# Side-chain replacements in a nanobody designed against acylphosphatase

The target is acylphosphatase: MERVTAVARGRVQGVGYRYYVSECAHATGIHGWVKNEPDGTVRIVAESSPAALDDFIRLAHARNDPVIRVDEITVEKGQATGEFHGFRVSW

The starting nanobody, numbered sequentially like the target, is: QVQLQESGGGLVQPGGSLRLSCAASGFTSNTLFMSWVRQAPGEGREWVSTILWSNDRIYYADSVKGRFTIARDNVKNTLYLLMDSLKSDDTAVYYCARYLRGSPRGIYWGQGTQVTVSS

The predicted pose of the binder on its target:
């Protein structure tokens, strides 16, 4: 069980990206949250197994989407706390 | 437009088995993943299992691990859920869901098939 804090950069706000990330998290059993940041980025905090987190981050790149464009995702790994019980879109 | 149709539900005794099918009648080219989701009477929807299209990695909810198996048939464009060791708690309407990337992006649901586990 690991924690990932990820920051996505690109055309990621106002394009349905947080909802897309939420669907990816549910599909891989990820707990945590996703939030828009004032600087135009999207922050994601996720906890799960290493394999599930790898799949989740790969999905979060939203490759070949005509509207969402993710230029970069910066990932920091840490220890899971087990504090999350679902995946939420935070505002 | 993608259309999904579930079948294979029914009444079964505890400990029994069922196989659910989900036939996709639209197309197919931008699938990110497909999932089974269930809804018991008076409850919210509960995620059951997912298969990722790119690498065939499979995820299960803890409540069904070891009892349920998700599988797909790429020739028939059909998703299966093989359910063994059924319990009364598994009673629900089971939906398949397909997430498409691209245009239009989104999640598409079938109409559901009822599974009832009772003695």
């Amino acid at each position: 069980m690991e924690r990932v804090t990820a920051v996505a950069r690109g055309r990621v706000q106002g394009v349905g990206y947080r909802y897309y990330v939420s669907e990816c998290a549910h599909a891989t059993g990820i707990h945590g949250w996703v939030k828009n940041e004032p600087d135009g980025t999207v922050r994601i905090v996720a906890e799960s197994s290493p394999a599930a987190l790898d799949d989740f981050i790969r999905l979060a790149h939203a490759r070949n989407d005509p509207v969402i464009r993710v230029d970069e995702i910066t990932v920091e790994k840490g220890q899971a706390t087990g504090e999350f019980h679902g995946f939420r879109v935070s505002w | 437009q993608v259309q999904l149709q579930e079948s294979g539900g029914g009444l079964v005794q505890p400990g029994g088995s069922l196989r659910l099918s989900c036939a996709a009648s639209g197309f197919t080219s931008n699938t990110l993943f497909m999932s089974w989701v269930r809804q018991a009477p008076g409850e919210g929807r509960e995620w059951v299992s997912t298969i990722l299209w790119s690498n065939d990695r499979i995820y299960y909810a803890d409540s069904v691990k070891g009892r349920f198996t998700i599988a797909r048939d790429n020739v028939k464009n059909t998703l299966y859920l093989l359910m063994d060791s059924l319990k009364s708690d598994d009673t629900a309407v089971y939906y398949c869901a397909r997430y498409l990337r691209g245009s239009p992006r989104g999640i598409y649901w079938g109409q559901g098939t009822q599974v009832t586990v009772s003695s």

All structures and binding effects described here are computed predictions, not measurements.

## Arg101 to Tyr

In the Arg101 to Tyr mutant, predicted binding is about as strong as in the starting nanobody, which remains the working design. The CDR3 arginine only grazes target Arg63 and Asn64. Tyrosine rests against that asparagine, and binder Leu32 gains contact with target Leu59, but these additions bring no evident benefit.

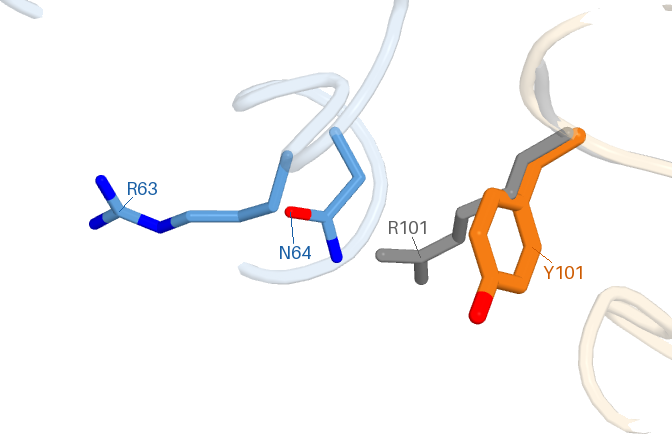
Arg101 to Tyr, with the old side chain gray, the new one orange, and target Arg63 and Asn64 blue. In every panel, a dashed line is a polar contact in that particular model; a bond that most other predictions lack is treated as absent in the text.

## Thr50 to Lys

Thr50 to Lys in CDR2 strongly disfavors predicted binding and is discarded. Threonine sits against target Ala27 and hydrogen-bonds to its backbone, whereas the mutant cannot be placed reliably on the target. A long, charged lysine probably does not fit so close to the helix.

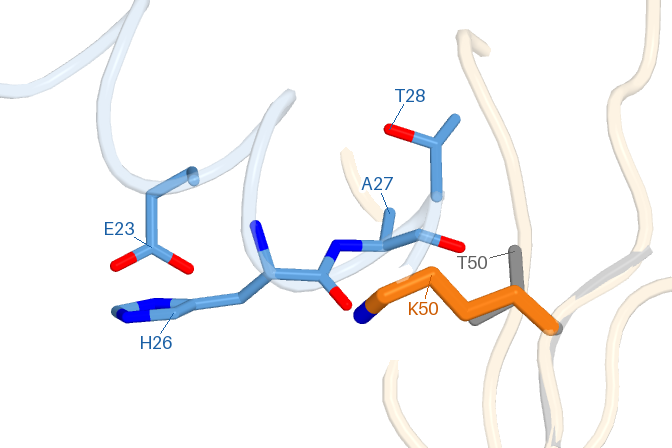
Thr50 to Lys, laid onto the earlier pose beside target Glu23, His26, Ala27 and Thr28.

## Arg57 to Tyr

Where Arg57 to Tyr is made, modelled affinity falls steeply, so arginine stays. This CDR2 residue lies against target Asp55 and forms a salt bridge with it. The mutant has no dependable binding geometry, plausibly because neutral tyrosine cannot supply the complementary charge.

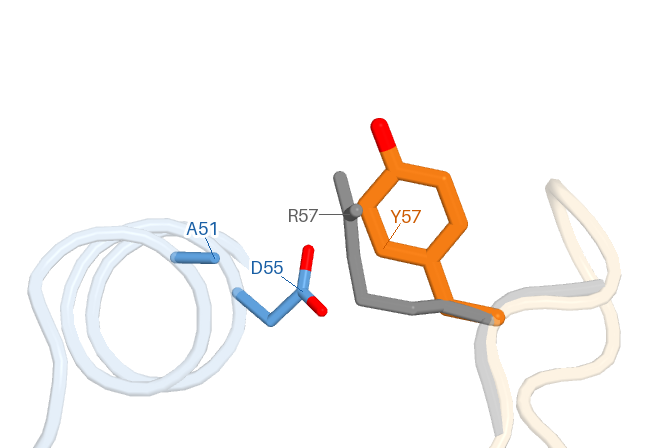
Arg57 to Tyr, superimposed on the earlier pose near target Ala51 and Asp55.

## Asn55 to Trp

In the Asn55 to Trp mutant, computed binding is far weaker than in the working design, which is retained. The binder's asparagine, in CDR2, hydrogen-bonds to target Asp55. No convincing complex emerges with tryptophan, whose bulky ring may crowd a site suited to a small amide.

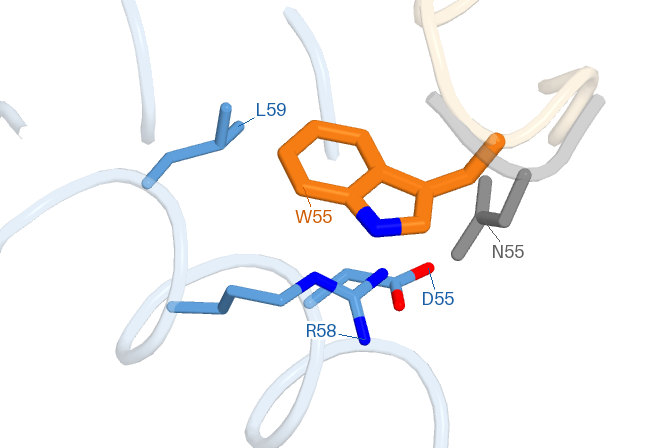
Asn55 to Trp beside target Asp55, Arg58 and Leu59.

## Phe33 to Arg and Gly102 to Phe

Together, Phe33 to Arg and Gly102 to Phe heavily disfavor predicted binding, and neither is kept. Binder Phe33 in CDR1 covers target Ala27, while binder Gly102 in CDR3 skims the target loop from Asn64 to Pro66. The mutant's placement is uncertain. Either charge at a nonpolar contact or bulk beside the loop could be responsible.

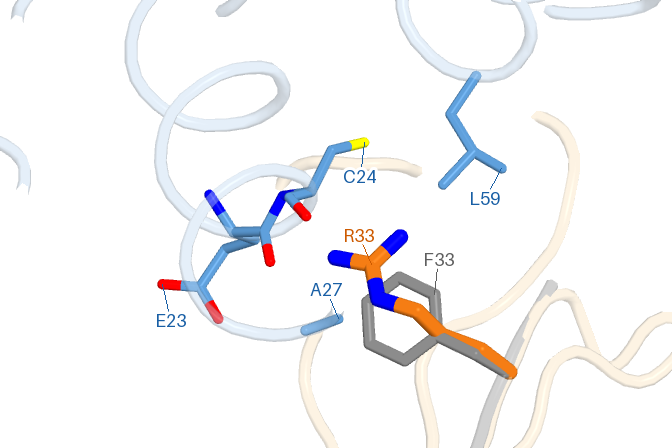
Phe33 to Arg, laid onto the earlier pose with target Glu23, Cys24, Ala27 and Leu59.

## Phe33 to Tyr and Arg105 to Gly

With Phe33 to Tyr and Arg105 to Gly, expected affinity drops sharply, and the pair is set aside. Binder Arg105 in CDR3 forms a salt bridge with target Asp65, contacts target Ile68 and hydrogen-bonds to the backbone of target Val15. Glycine removes that side chain, while tyrosine adds a hydroxyl to the ring beside target Ala27. No reliable arrangement results, and the two effects cannot be separated.

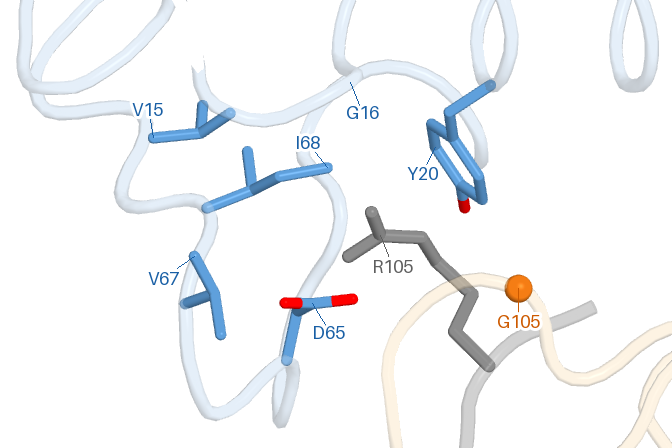
Arg105 to Gly near target Val15, Tyr20, Asp65 and Ile68.

## Phe33 to Tyr and Gly102 to Ser

In the mutant combining Phe33 to Tyr with Gly102 to Ser, predicted binding is much weaker, so the working design stands. The complex is again poorly defined, although binder Arg105 is present. The recurring losses suggest that the surface around target Ala27 prefers a plain nonpolar ring. However, binder Phe33 is never replaced alone, and losing a flexible glycine may also matter.

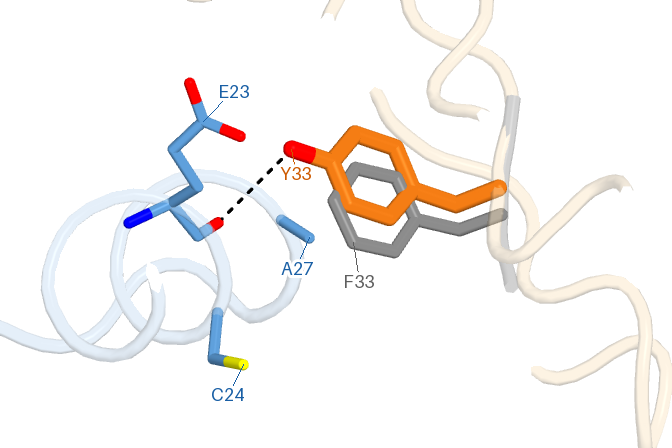
Phe33 to Tyr beside target Glu23, Cys24 and Ala27.

## Ser54 to Glu and Tyr99 to Phe

Ser54 to Glu in CDR2 and Tyr99 to Phe in CDR3 jointly favor modelled binding, and both enter the working design. Serine has no steady partner, whereas glutamate forms a salt bridge with target Arg58. Phenylalanine keeps tyrosine's contacts with target Tyr20 and Glu23, and binder Phe33 now also meets target Cys24. The new charge pair is a plausible explanation, but neither replacement is tested alone.

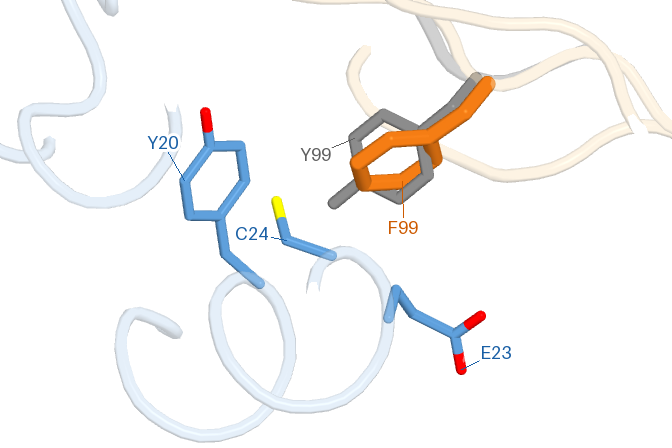
Tyr99 to Phe with target Tyr20, Glu23 and Cys24.

## Tyr59 to Ala

Where Tyr59 to Ala is made, computed affinity plunges, and tyrosine is retained. This CDR2 residue lies across target Thr28, Ala52 and Asp55, hydrogen-bonding to that aspartate and to the backbone of target Ala51. Alanine offers neither the broad ring nor the hydroxyl, which probably explains why the mutant finds no settled position.

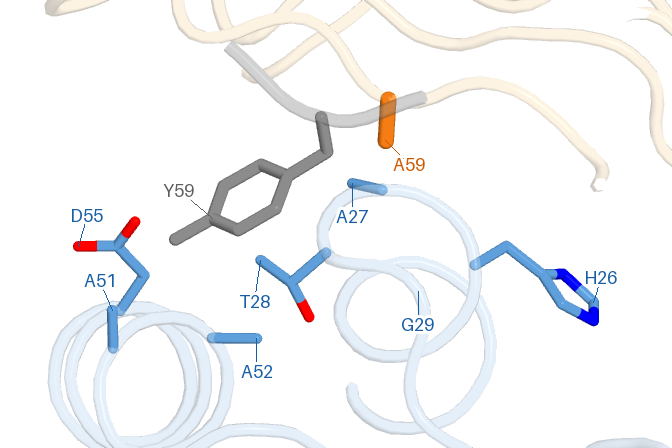
Tyr59 to Ala near target Thr28, Ala51, Ala52 and Asp55.

## Ile107 to Leu

In the Ile107 to Leu mutant, predicted binding is stronger than in the working design, and leucine is carried forward. At this CDR3 position, both isomers make only glancing contact with target Tyr19 and Glu23. The contacts therefore do not explain the gain.

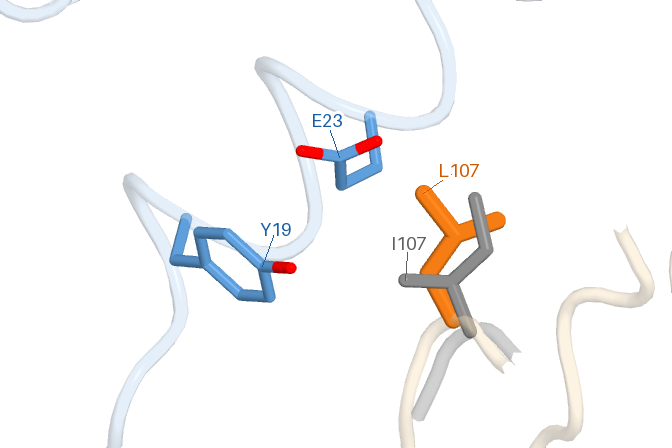
Ile107 to Leu beside target Tyr19 and Glu23.

## Arg101 to Gly

Arg101 to Gly in CDR3 favors computed binding and is adopted. Faint contacts with target Arg63 and Asn64 give way to faint ones with target Tyr19, Tyr20 and Asp65. Meanwhile, binder Arg105 loses its hydrogen bond, salt bridge and packing with target Val15, Asp65 and Ile68, respectively. Glycine may let the loop settle more comfortably, though the contacts alone do not account for the improvement.

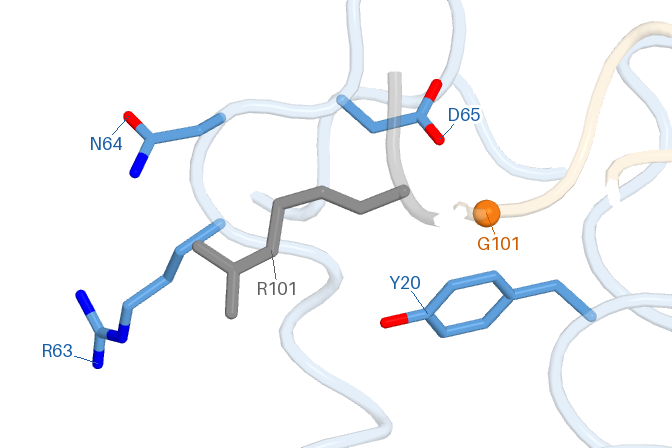
Arg101 to Gly with target Tyr20, Arg63, Asn64 and Asp65.

## Asp56 to Gly

With Asp56 to Gly, predicted affinity is essentially preserved, and the working design is left unchanged. Neither residue at this CDR2 position makes lasting contact with the target, which is consistent with a neutral result.

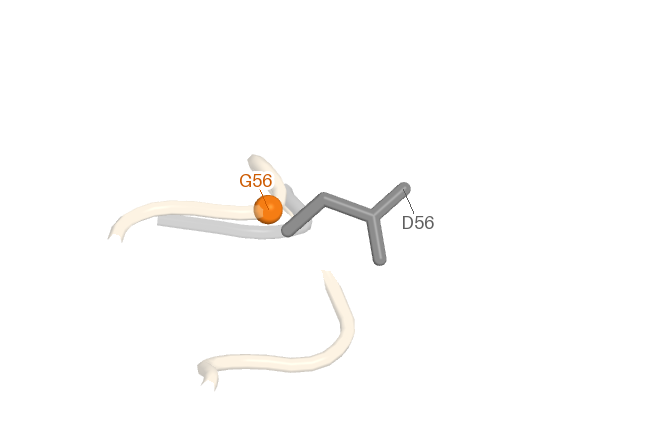
Asp56 to Gly, with no target residue close enough to draw.

## Glu54 to Pro and Arg105 to Lys

In the mutant carrying Glu54 to Pro and Arg105 to Lys, modelled binding is far weaker, and both replacements are dropped. Proline merely brushes target Arg58, so the salt bridge disappears, and binder Asn55 loses its hydrogen bond to target Asp55. Binder Arg105, by now resting on target Tyr19, becomes a lysine without a steady partner. Proline's constrained backbone may distort CDR2, although lysine could share the blame.

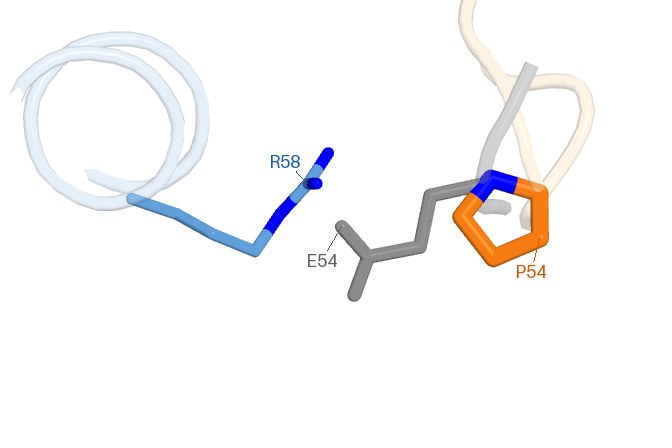
Glu54 to Pro beside target Arg58.

## Asp56 to Gly and Ile58 to Thr

Asp56 to Gly and Ile58 to Thr, both in CDR2, together favor predicted binding and join the working design. Neither position engages the target steadily before or after, so contacts offer no explanation. Because the glycine alone is neutral, the gain appears to require threonine, either by itself or in combination.

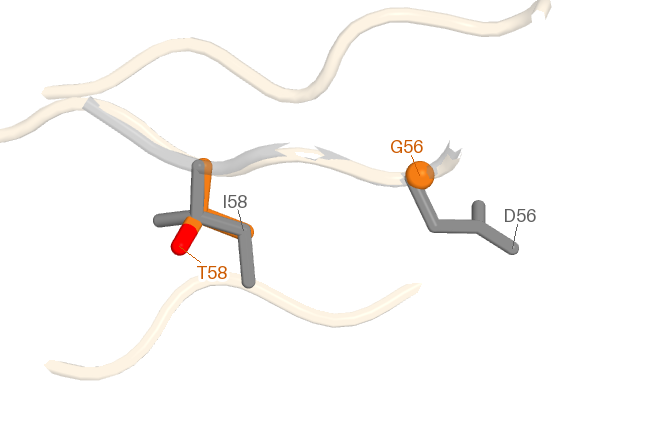
Asp56 to Gly and Ile58 to Thr, with no target residue near enough to show.

## Phe99 to Arg and Leu107 to Ser

Where Phe99 to Arg and Leu107 to Ser are made, expected affinity declines, and neither is carried forward. Arginine preserves the contacts with target Tyr20 and Glu23 and adds a salt bridge to the latter. Serine hydrogen-bonds to the same glutamate through both backbone and side chain, where leucine only grazes it. These new polar bonds may not repay the cost of stripping water from charged groups and giving up nonpolar surface.

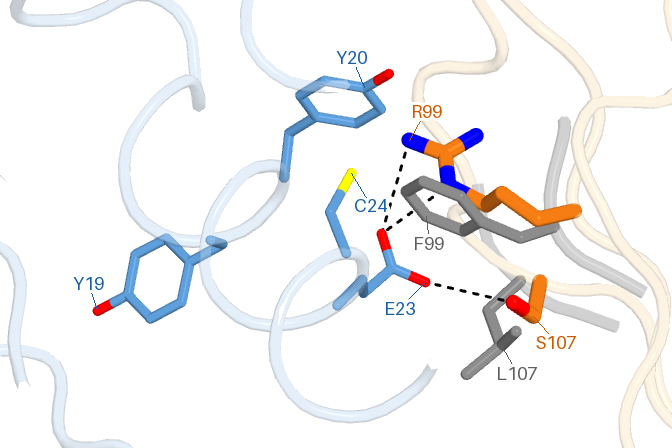
Phe99 to Arg and Leu107 to Ser with target Tyr19, Tyr20, Glu23 and Cys24.

## Thr50 to Leu and Tyr59 to Ser

In the mutant with Thr50 to Leu and Tyr59 to Ser, predicted binding is far weaker than in the working design, which is kept. No trustworthy complex is obtained. Leucine cannot reproduce threonine's hydrogen bond to target Ala27, and serine is probably too short to span target Thr28, Ala52 and Asp55. Either loss could suffice, given the earlier replacements at these positions.

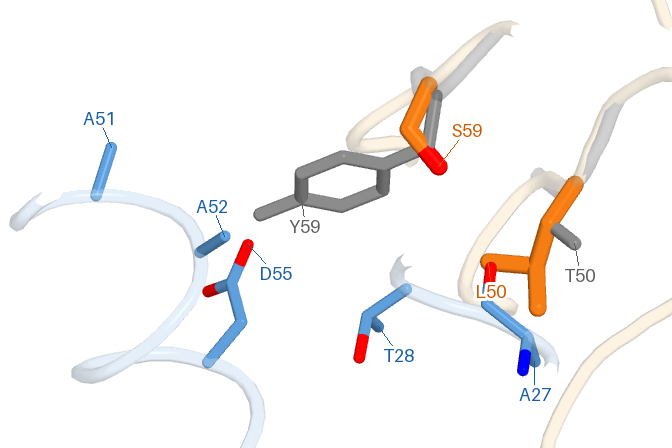
Thr50 to Leu and Tyr59 to Ser, overlaid on the earlier pose with target Ala27, Thr28, Ala51, Ala52 and Asp55.

## The resulting design and the target's preferences

The best design overall carries Ser54 to Glu, Asp56 to Gly, Ile58 to Thr, Tyr99 to Phe, Arg101 to Gly and Ile107 to Leu. Its predicted binding is far better than that of the starting nanobody, and its interface is modelled with confidence.

Its sequence is: QVQLQESGGGLVQPGGSLRLSCAASGFTSNTLFMSWVRQAPGEGREWVSTILWENGRTYYADSVKGRFTIARDNVKNTLYLLMDSLKSDDTAVYYCARFLGGSPRGLYWGQGTQVTVSS

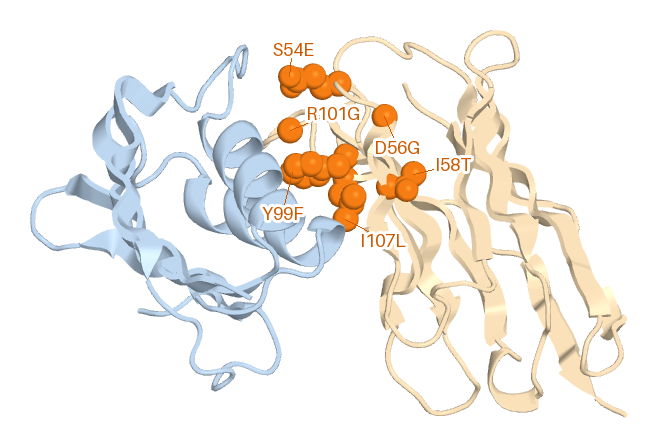
The final complex, with the target pale blue, the binder pale orange, and side chains that differ from the start as orange spheres.

The predictions favor a binder anchored through CDR2 on the target's helices. Target Asp55 is best surrounded by a compact hydrogen-bonding group, a positive charge and a hydroxyl-bearing ring, supplied by binder Asn55, Arg57 and Tyr59. Nearby, the negative charge of binder Glu54 appears to suit target Arg58. Around target Ala27, the favored arrangement combines the binder's small, polar Thr50 with its aromatic Phe33 and framework Trp47, although the tryptophan is never varied.

In CDR3, the predictions favor designs with nonpolar Phe99 and Leu107 near target Glu23, and with glycine at binder positions 101 and 102, the second of which finally hydrogen-bonds through its backbone to target Asp65. They argue against bulk at binder positions 50 and 55, loss of charge at 57 and truncation at 59. Less certainly, since the evidence comes from paired replacements, they also discourage polarity at binder position 33, proline at 54, and trading the nonpolar side chains at 99 and 107 for extra polar bonds.